Biochemist: What is the target, and where is its site?

Structural biologist: It is a DUF695 domain-containing protein from Hymenobacter, possibly just one domain of it. The site consists mostly of loops and strands, with a little helix.

Biochemist: The target sequence is: MKYICKLFLLLLLPLSSCFWGSEFEEKHITGKYYTSGYEHWQQPMSAVYLYFKETDDEVSEALIPEMLEAVGANERNIVLKGFGENHYYIARIVSDADRNTARKNILGPLDKSTFYQKLRQMNGDTALCFTHHYQML

The binder is a nanobody, numbered sequentially along its chain, and starts as: QVQLQESGGGLVQAGGSLRLSCAASGTTLSDNTVGWYRQAPGKEREFVATIWSSGITSYADSVKGRFTISRDNAKNTVYLQMNSLKPEDTAVYYCAVDDFRKKQRLYWGQGTQVTVSS

Predicted complex (target, then binder):
């Protein structure tokens, strides 16, 4: 249903229009962790922030006070990159907790070398990596 | 409707200082996450500084110790004090608010030019 309007617009506009499909979307990561931002046709999402929802209907301030350039997750941790050169974060996934607890389990901002050192120590492998990439605008 | 207006940009010599202002209407900056971002010619927009509703602040490494984000709740205004300016700080500076109570969430100002000469 949410793309019915886009289908009608496509009938009236060139098929190669890249500026259509800019919609605010939430994406589930794991547990109570979500990202939100603007979905774009054939482009990365923009203005992406990390959220923790204690309930499905909750609206709240972002867990990290900056937009995300990249995100990855496994069963235990979420890795996050802000747009600053050395703005890396590691969020230990908490279940059955409140947002304050989730925020307190976020390590960062870290510089690049410290981030990859800690990531190696935590996993002993490279399975946890940045899998989603975003743009600022 | 949310409006953000930056001011205070200009031309300054290296080592100088500027104070940017972001005045808001249609949103309460002290209730939300507010940030400064910048975009240099030929580069992507990058994070500079943020202030959470709680007052906690965060800075890009390139500006730590030189830039300070602050706010005046009575004036609904956020500031960026920029000291020890370098030519690499030359950019258009943007204020942004994540108003999580609004459907759109993110709002940007129009930007203000900062030019730091050698």
């Amino acid at each position: 249903m949410k793309y019915i309007c886009k289908l009608f617009l496509l009938l009236l506009l060139p098929l190669s229009s890249c500026f259509w499909g800019s919609e605010f979307e939430e994406k589930h990561i794991t547990g109570k962790y979500y990202t939100s931002g603007y979905e774009h046709w054939q482009q990365p999402m923009s203005a992406v922030y990390l959220y923790f929802k204690e309930t499905d209907d909750e609206v709240s301030e972002a867990l990290i006070p900056e937009m995300l350039e990249a995100v990855g997750a496994n069963e235990r941790n979420i890795v996050l990159k802000g747009f600053g050169e050395n703005h890396y974060y590691i969020a230990r996934i908490v279940s059955d907790a409140d947002r304050n607890t989730a925020r307190k389990n976020i390590l960062g901002p870290l510089d690049k070398s410290t981030f990859y050192q800690k990531l190696r120590q935590m996993n002993g492998d490279t399975a946890l990596c940045f899998t989603h990439h975003y743009q600022m605008l | 409707q949310v409006q953000l207006q930056e001011s205070g940009g200009g031309l300054v010599q290296a080592g100088g200082s500027l104070r940017l202002s972001c005045a808001a209407s249609g949103t309460t900056l002290s209730d939300n996450t507010v940030g400064w971002y910048r975009q240099a010619p030929g580069k992507e927009r990058e994070f500079v500084a943020t202030i959470w509703s709680s007052g906690i602040t965060s800075y890009a490494d390139s500006v730590k110790g030189r830039f300070t984000i602050s706010r005046d709740n009575a004036k609904n205004t956020v500031y960026l004090q920029m000291n020890s300016l370098k030519p690499e700080d030359t950019a258009v500076y943007y204020c942004a608010v994540d108003d999580f109570r609004k459907k759109q969430r993110l709002y940007w100002g129009q930007g203000t030019q900062v030019t730091v000469s050698s």

How should I read the results?

Structural biologist: Structures and outcomes alike are computed, with no experiment behind them.

Biochemist: The first trial is R105->Y, in the binder's CDR3. What happens?

Structural biologist: The starting design has no reliable pose, so R105 has no assignable partners. The variant is a poorer predicted binder. Its pose is also uncertain, leaving the loss unexplained.

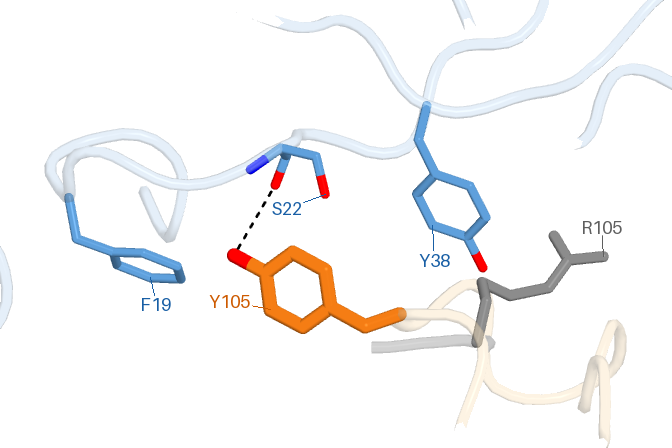
R105->Y near target F19, S22 and Y38, with the old binder laid onto the new pose, the old side chain gray, the new one orange and target residues blue. Each close-up shows one of several predicted models, with close polar atoms joined by dashes; the discussion ignores those that don't recur across predictions.

Biochemist: What about T50->S in CDR2 with K103->R in CDR3?

Structural biologist: Neither old residue can be placed against the target. Predicted binding is improved, and this becomes the parent sequence. A pose emerges with S50 against target P65 and binder R103 grazing target F24. The smaller serine may fit better, though the changes are not separated.

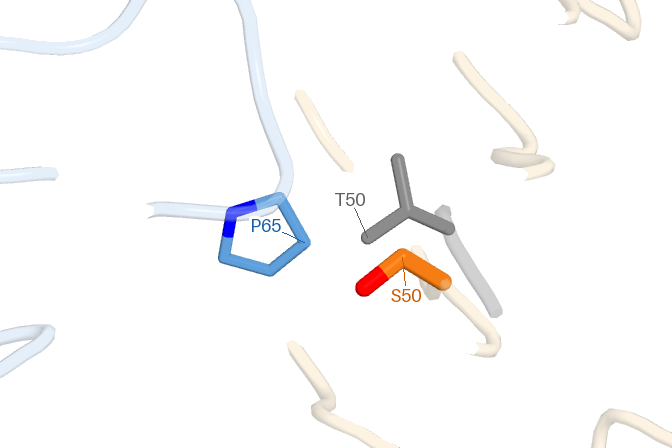
T50->S beside target P65.

Biochemist: And F100->W in CDR3?

Structural biologist: F100 lies against the target loop at V59, S60 and E61. Predicted binding is unchanged, so phenylalanine stays. Tryptophan meets the same residues, apparently gaining nothing from its larger ring.

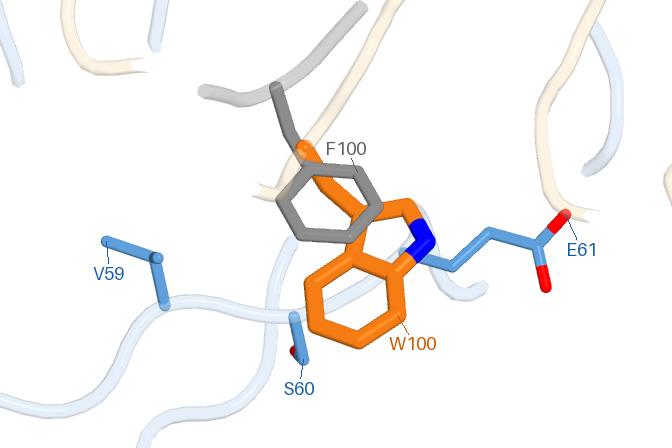
F100->W with target V59, S60 and E61.

Biochemist: S58->K in CDR2 with D98->L in CDR3?

Structural biologist: S58 brushes target P65, and D98 rests on target Y49. The pair brings a large predicted loss and is dropped. No dependable pose remains; either side chain might crowd the interface.

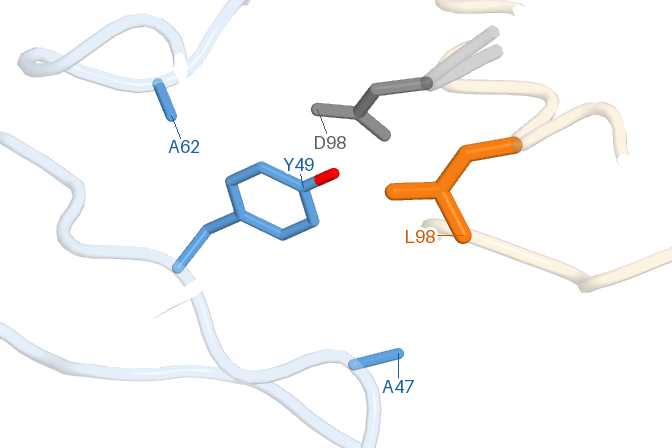
D98->L with target A47, Y49 and A62.

Biochemist: What do W52->L and S54->D in CDR2 do alongside D98->V?

Structural biologist: W52 contacts target E61, P65 and R103, S54 has no steady partner, and D98 meets target Y49. This is a large predicted gain, and all three enter the parent sequence. L52 fits against target E61, I64 and P65, D54 forms a salt bridge with the target's helix residue R103, and V98 keeps the tyrosine contact. Binder Y37, S58 and D61 gain hydrogen bonds to target Y49, E66 and the N86 backbone, respectively. Charge pairing and compact nonpolar packing probably seat the binder better, but no single change can be credited.

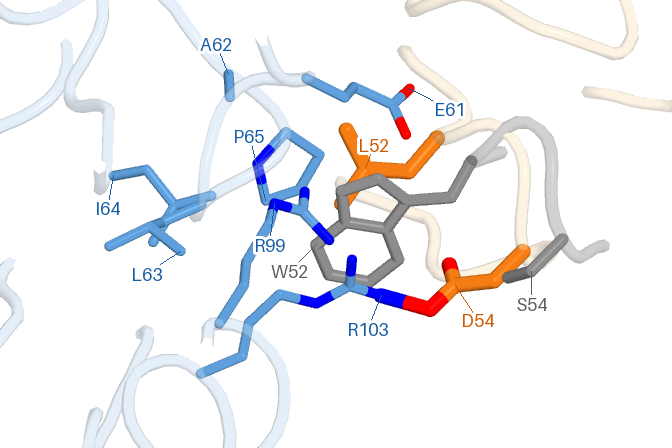
W52->L and S54->D with target E61, I64, P65 and R103.

Biochemist: How about S50->D with L52->Y?

Structural biologist: S50 touches target P65 and hydrogen-bonds to its backbone, while L52 covers target E61, I64 and P65. Predicted binding is greatly reduced, so neither is kept. The pose becomes uncertain, perhaps because this loop cannot accommodate the added charge or bulk.

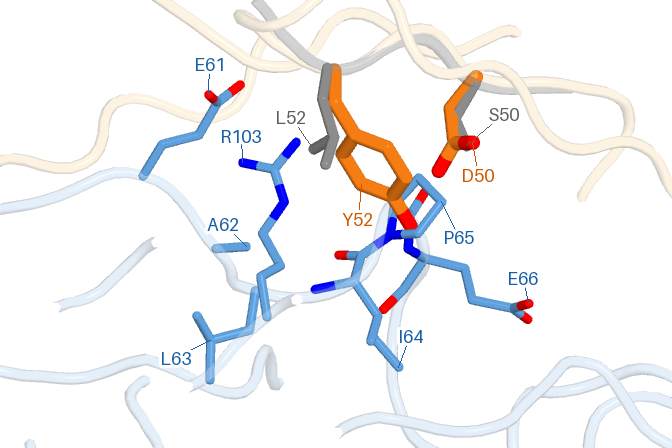
S50->D and L52->Y laid onto the earlier pose, near target E61, I64 and P65.

Biochemist: And S53->N with I56->V, both in CDR2?

Structural biologist: S53 hydrogen-bonds to target E61 through backbone and side chain, and I56 skims target P65 and R103. The result is a predicted loss, and the parent sequence stands. N53 keeps those bonds and V56 rests on target P65, but contacts shift elsewhere: binder Y37 leaves target Y49 and M67, while CDR3 gains bonds to target S36 and Y38. The contacts give no clear cause.

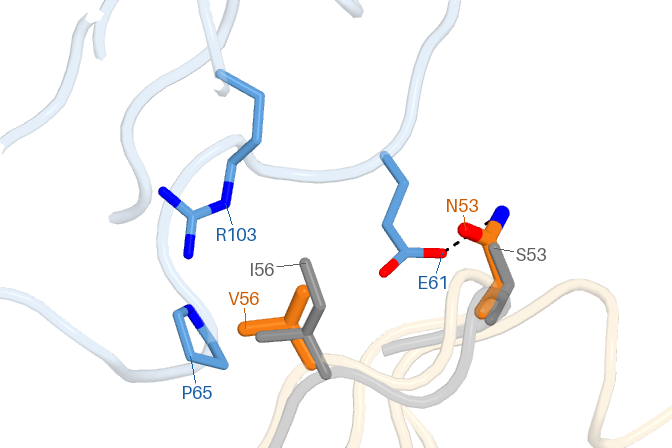
S53->N and I56->V with target E61, P65 and R103.

Biochemist: What of L52->I, F100->K and R105->I together?

Structural biologist: L52 and F100 lie along the target's V59 to P65 loop, and R105 leans on target F24. This is a much poorer predicted binder and is set aside. I52 trades target I64 for target R103, K100 loses target E61, and I105 only grazes target F24 and Y38. Looser packing at any of these positions could be responsible.

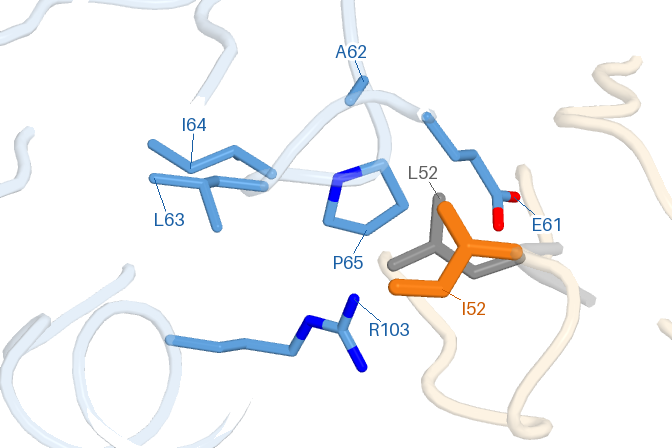
L52->I with target E61, I64, P65 and R103.

Biochemist: S58->A alone?

Structural biologist: S58 now sits against target P65 and hydrogen-bonds to target E66. Predicted binding is improved, so alanine joins the parent sequence. It keeps the proline contact without the bond, suggesting that the hydroxyl does not repay the cost of shedding its water.

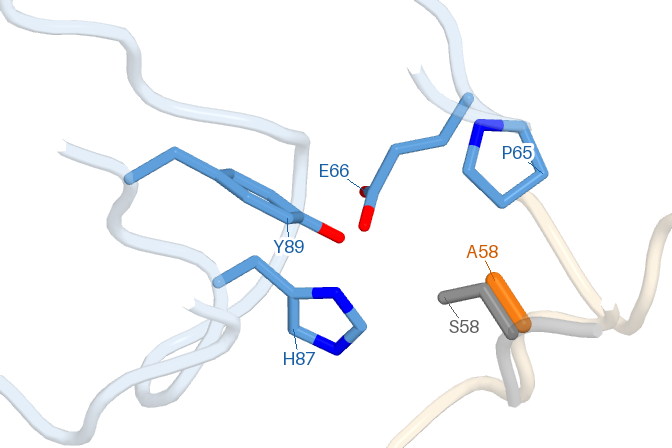
S58->A with target P65, E66, H87 and Y89.

Biochemist: And R103->T with L106->T in CDR3?

Structural biologist: Binder R103 just reaches target F24. L106 lies against target Y38 and M67, its backbone bonded to that tyrosine. A large predicted loss follows, and both are discarded. T103 has no stable contact, and T106 keeps the bond and target M67 but loses the ring packing. Binder Y37 and L52 also lose contacts, and binder E44 approaches the like-charged target E69. A short polar residue at 106 may unsettle the wider interface, though its effect is not isolated.

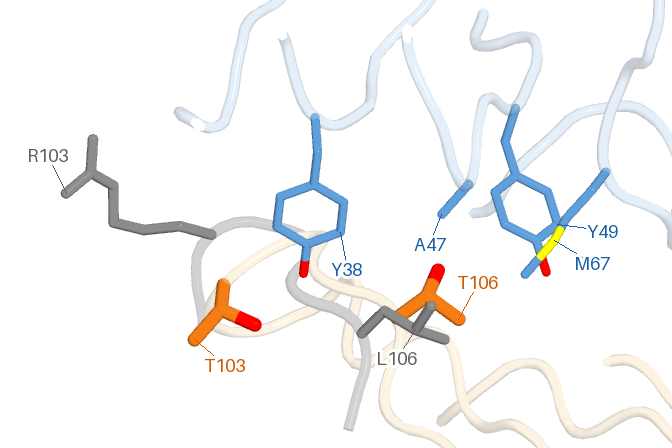
L106->T and R103->T with target Y38, Y49 and M67.

Biochemist: What happens with S50->R and D54->E?

Structural biologist: S50 bonds to the backbone of target P65, and D54 pairs with target R103. Predicted binding is sharply reduced, and the parent sequence stays. There is no trustworthy pose to interpret. Arginine may be too large here, or glutamate's extra length may spoil the salt bridge.

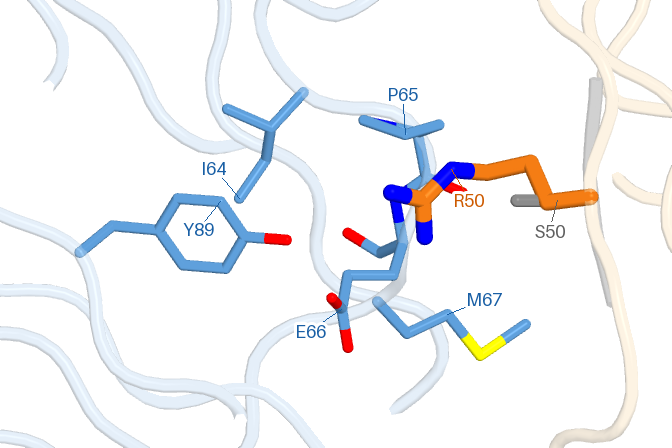
S50->R laid onto the earlier pose, near target I64, P65, E66 and M67.

Biochemist: I56->W with Y59->T, in CDR2?

Structural biologist: I56 rests on target P65, and Y59 lightly touches target H87. The variant is a better predicted binder and becomes the parent sequence. W56 spreads across target I64, P65, Y89 and R103, while T59 remains peripheral. Binder A58 and R105 add packing with target E66 and Y38, respectively. The broad indole ring is the likelier contributor, although the changes come together.

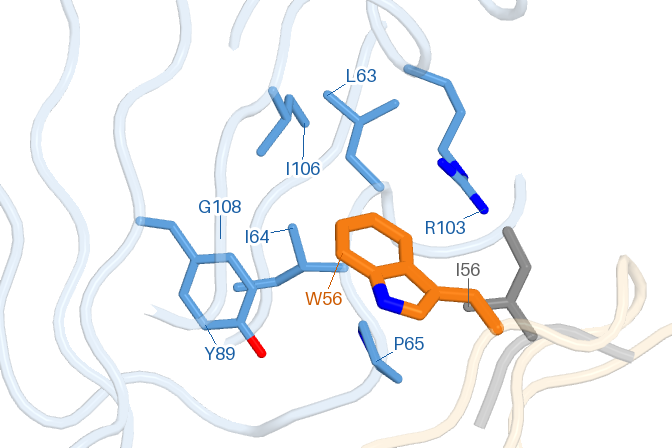
I56->W with target I64, P65, Y89 and R103.

Biochemist: How does L106->M fare?

Structural biologist: L106 contacts target Y38 and M67. Predicted binding is about the same, and leucine stays. Methionine retains the backbone bond and target M67 but gives up packing against target Y38, so that packing seems dispensable with a long nonpolar side chain here.

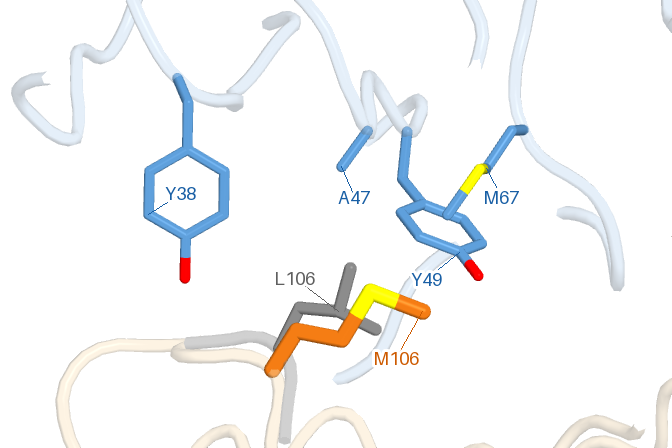
L106->M with target Y38, A47, Y49 and M67.

Biochemist: And N32->R in CDR1?

Structural biologist: N32 hardly reaches target E61. There is no clear predicted gain or loss, so asparagine remains. Arginine also only grazes that glutamate, forming no salt bridge. Binder Y37 loses its bond to target Y49 amid other shifts, at no evident net cost.

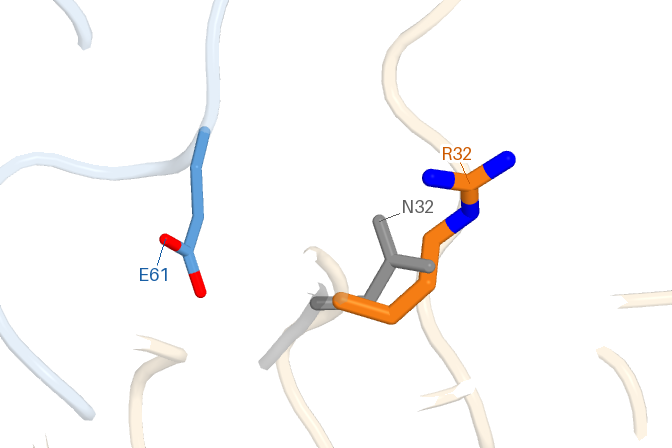
N32->R near target E61.

Biochemist: T57->K in CDR2 with R103->K?

Structural biologist: T57 skims target P65, and binder R103 skims target F24. Predicted binding holds level, and neither change is kept. Both lysines stay just as marginal, which probably explains the indifference.

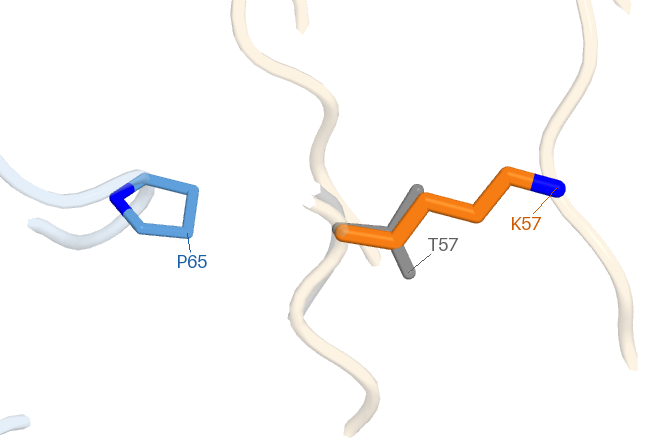
T57->K near target P65.

Biochemist: What about reversing a charge with R105->E?

Structural biologist: R105 lies against target F24 and Y38. Predicted binding is essentially unchanged, and arginine stays. Glutamate merely brushes target Y38, suggesting that the arginine's packing and charge contribute little.

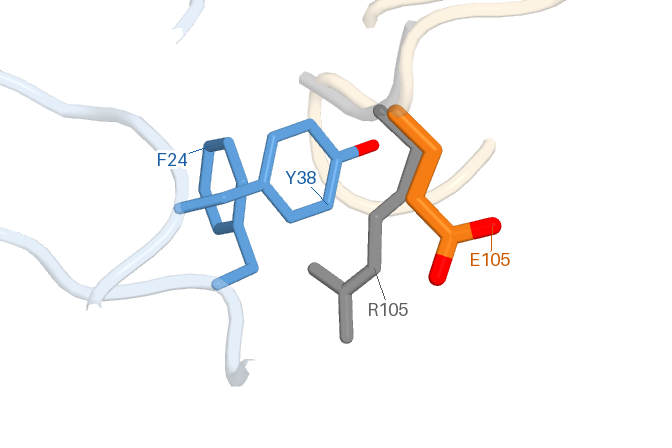
R105->E with target F24 and Y38.

Biochemist: And R103->Y with Q104->I in CDR3?

Structural biologist: Binder R103 grazes target F24. Q104 contacts target F24 and Y51 and hydrogen-bonds to target S36 and the S60 backbone. This is a comparable predicted binder, and is not carried forward. Y103 meets target E23, and I104 nestles against target F24, Y51 and V59. Nonpolar packing may offset the lost bonds.

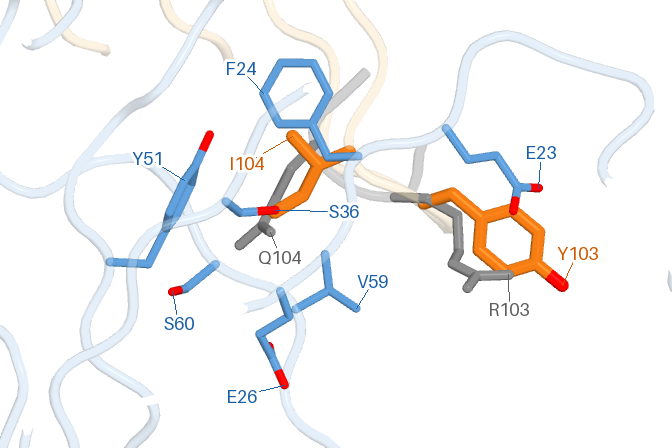
Q104->I and R103->Y with target E23, F24, S36, Y51, V59 and S60.

Biochemist: Which design is best overall?

Structural biologist: The one carrying T50->S, W52->L, S54->D, I56->W, S58->A, Y59->T, D98->V and K103->R. It is a far better predicted binder than the start, with a confidently modelled interface.

Its sequence is: QVQLQESGGGLVQAGGSLRLSCAASGTTLSDNTVGWYRQAPGKEREFVASILSDGWTATADSVKGRFTISRDNAKNTVYLQMNSLKPEDTAVYYCAVVDFRKRQRLYWGQGTQVTVSS

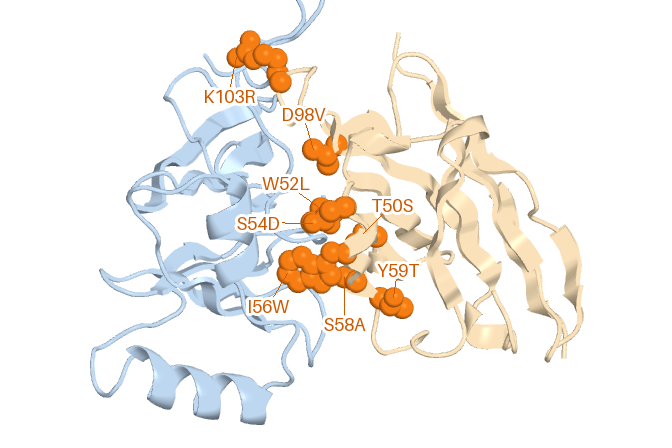
The whole final complex, with the target pale blue, the binder pale orange and side chains that differ from the start as orange spheres.

Biochemist: So what does this target want from a binder?

Structural biologist: The predictions favor a CDR2 fitted closely around the target's E61 to E66 loop. That means serine at binder 50 and 53 for hydrogen bonds, leucine at 52, aspartate at 54 facing target R103, a broad aromatic at 56 and alanine at 58. Among the gains, only that alanine is isolated.

In CDR3, they favor valine at 98 against target Y49, an aromatic at 100 along target V59 to E61, and a long nonpolar residue at 106 beside target M67. The framework adds contacts, with Y37 reaching target Y49, M67 and M136, D61 bonding to target E85 through H87, and R45 and W108 against target L137.

Binder positions 32, 57 and 103 to 105 tolerate some substitutions. The things to avoid, judging from combined changes with large predicted losses, are charged or bulky residues at 50 and 58, tyrosine or isoleucine at 52, lysine at 100 and threonine at 106.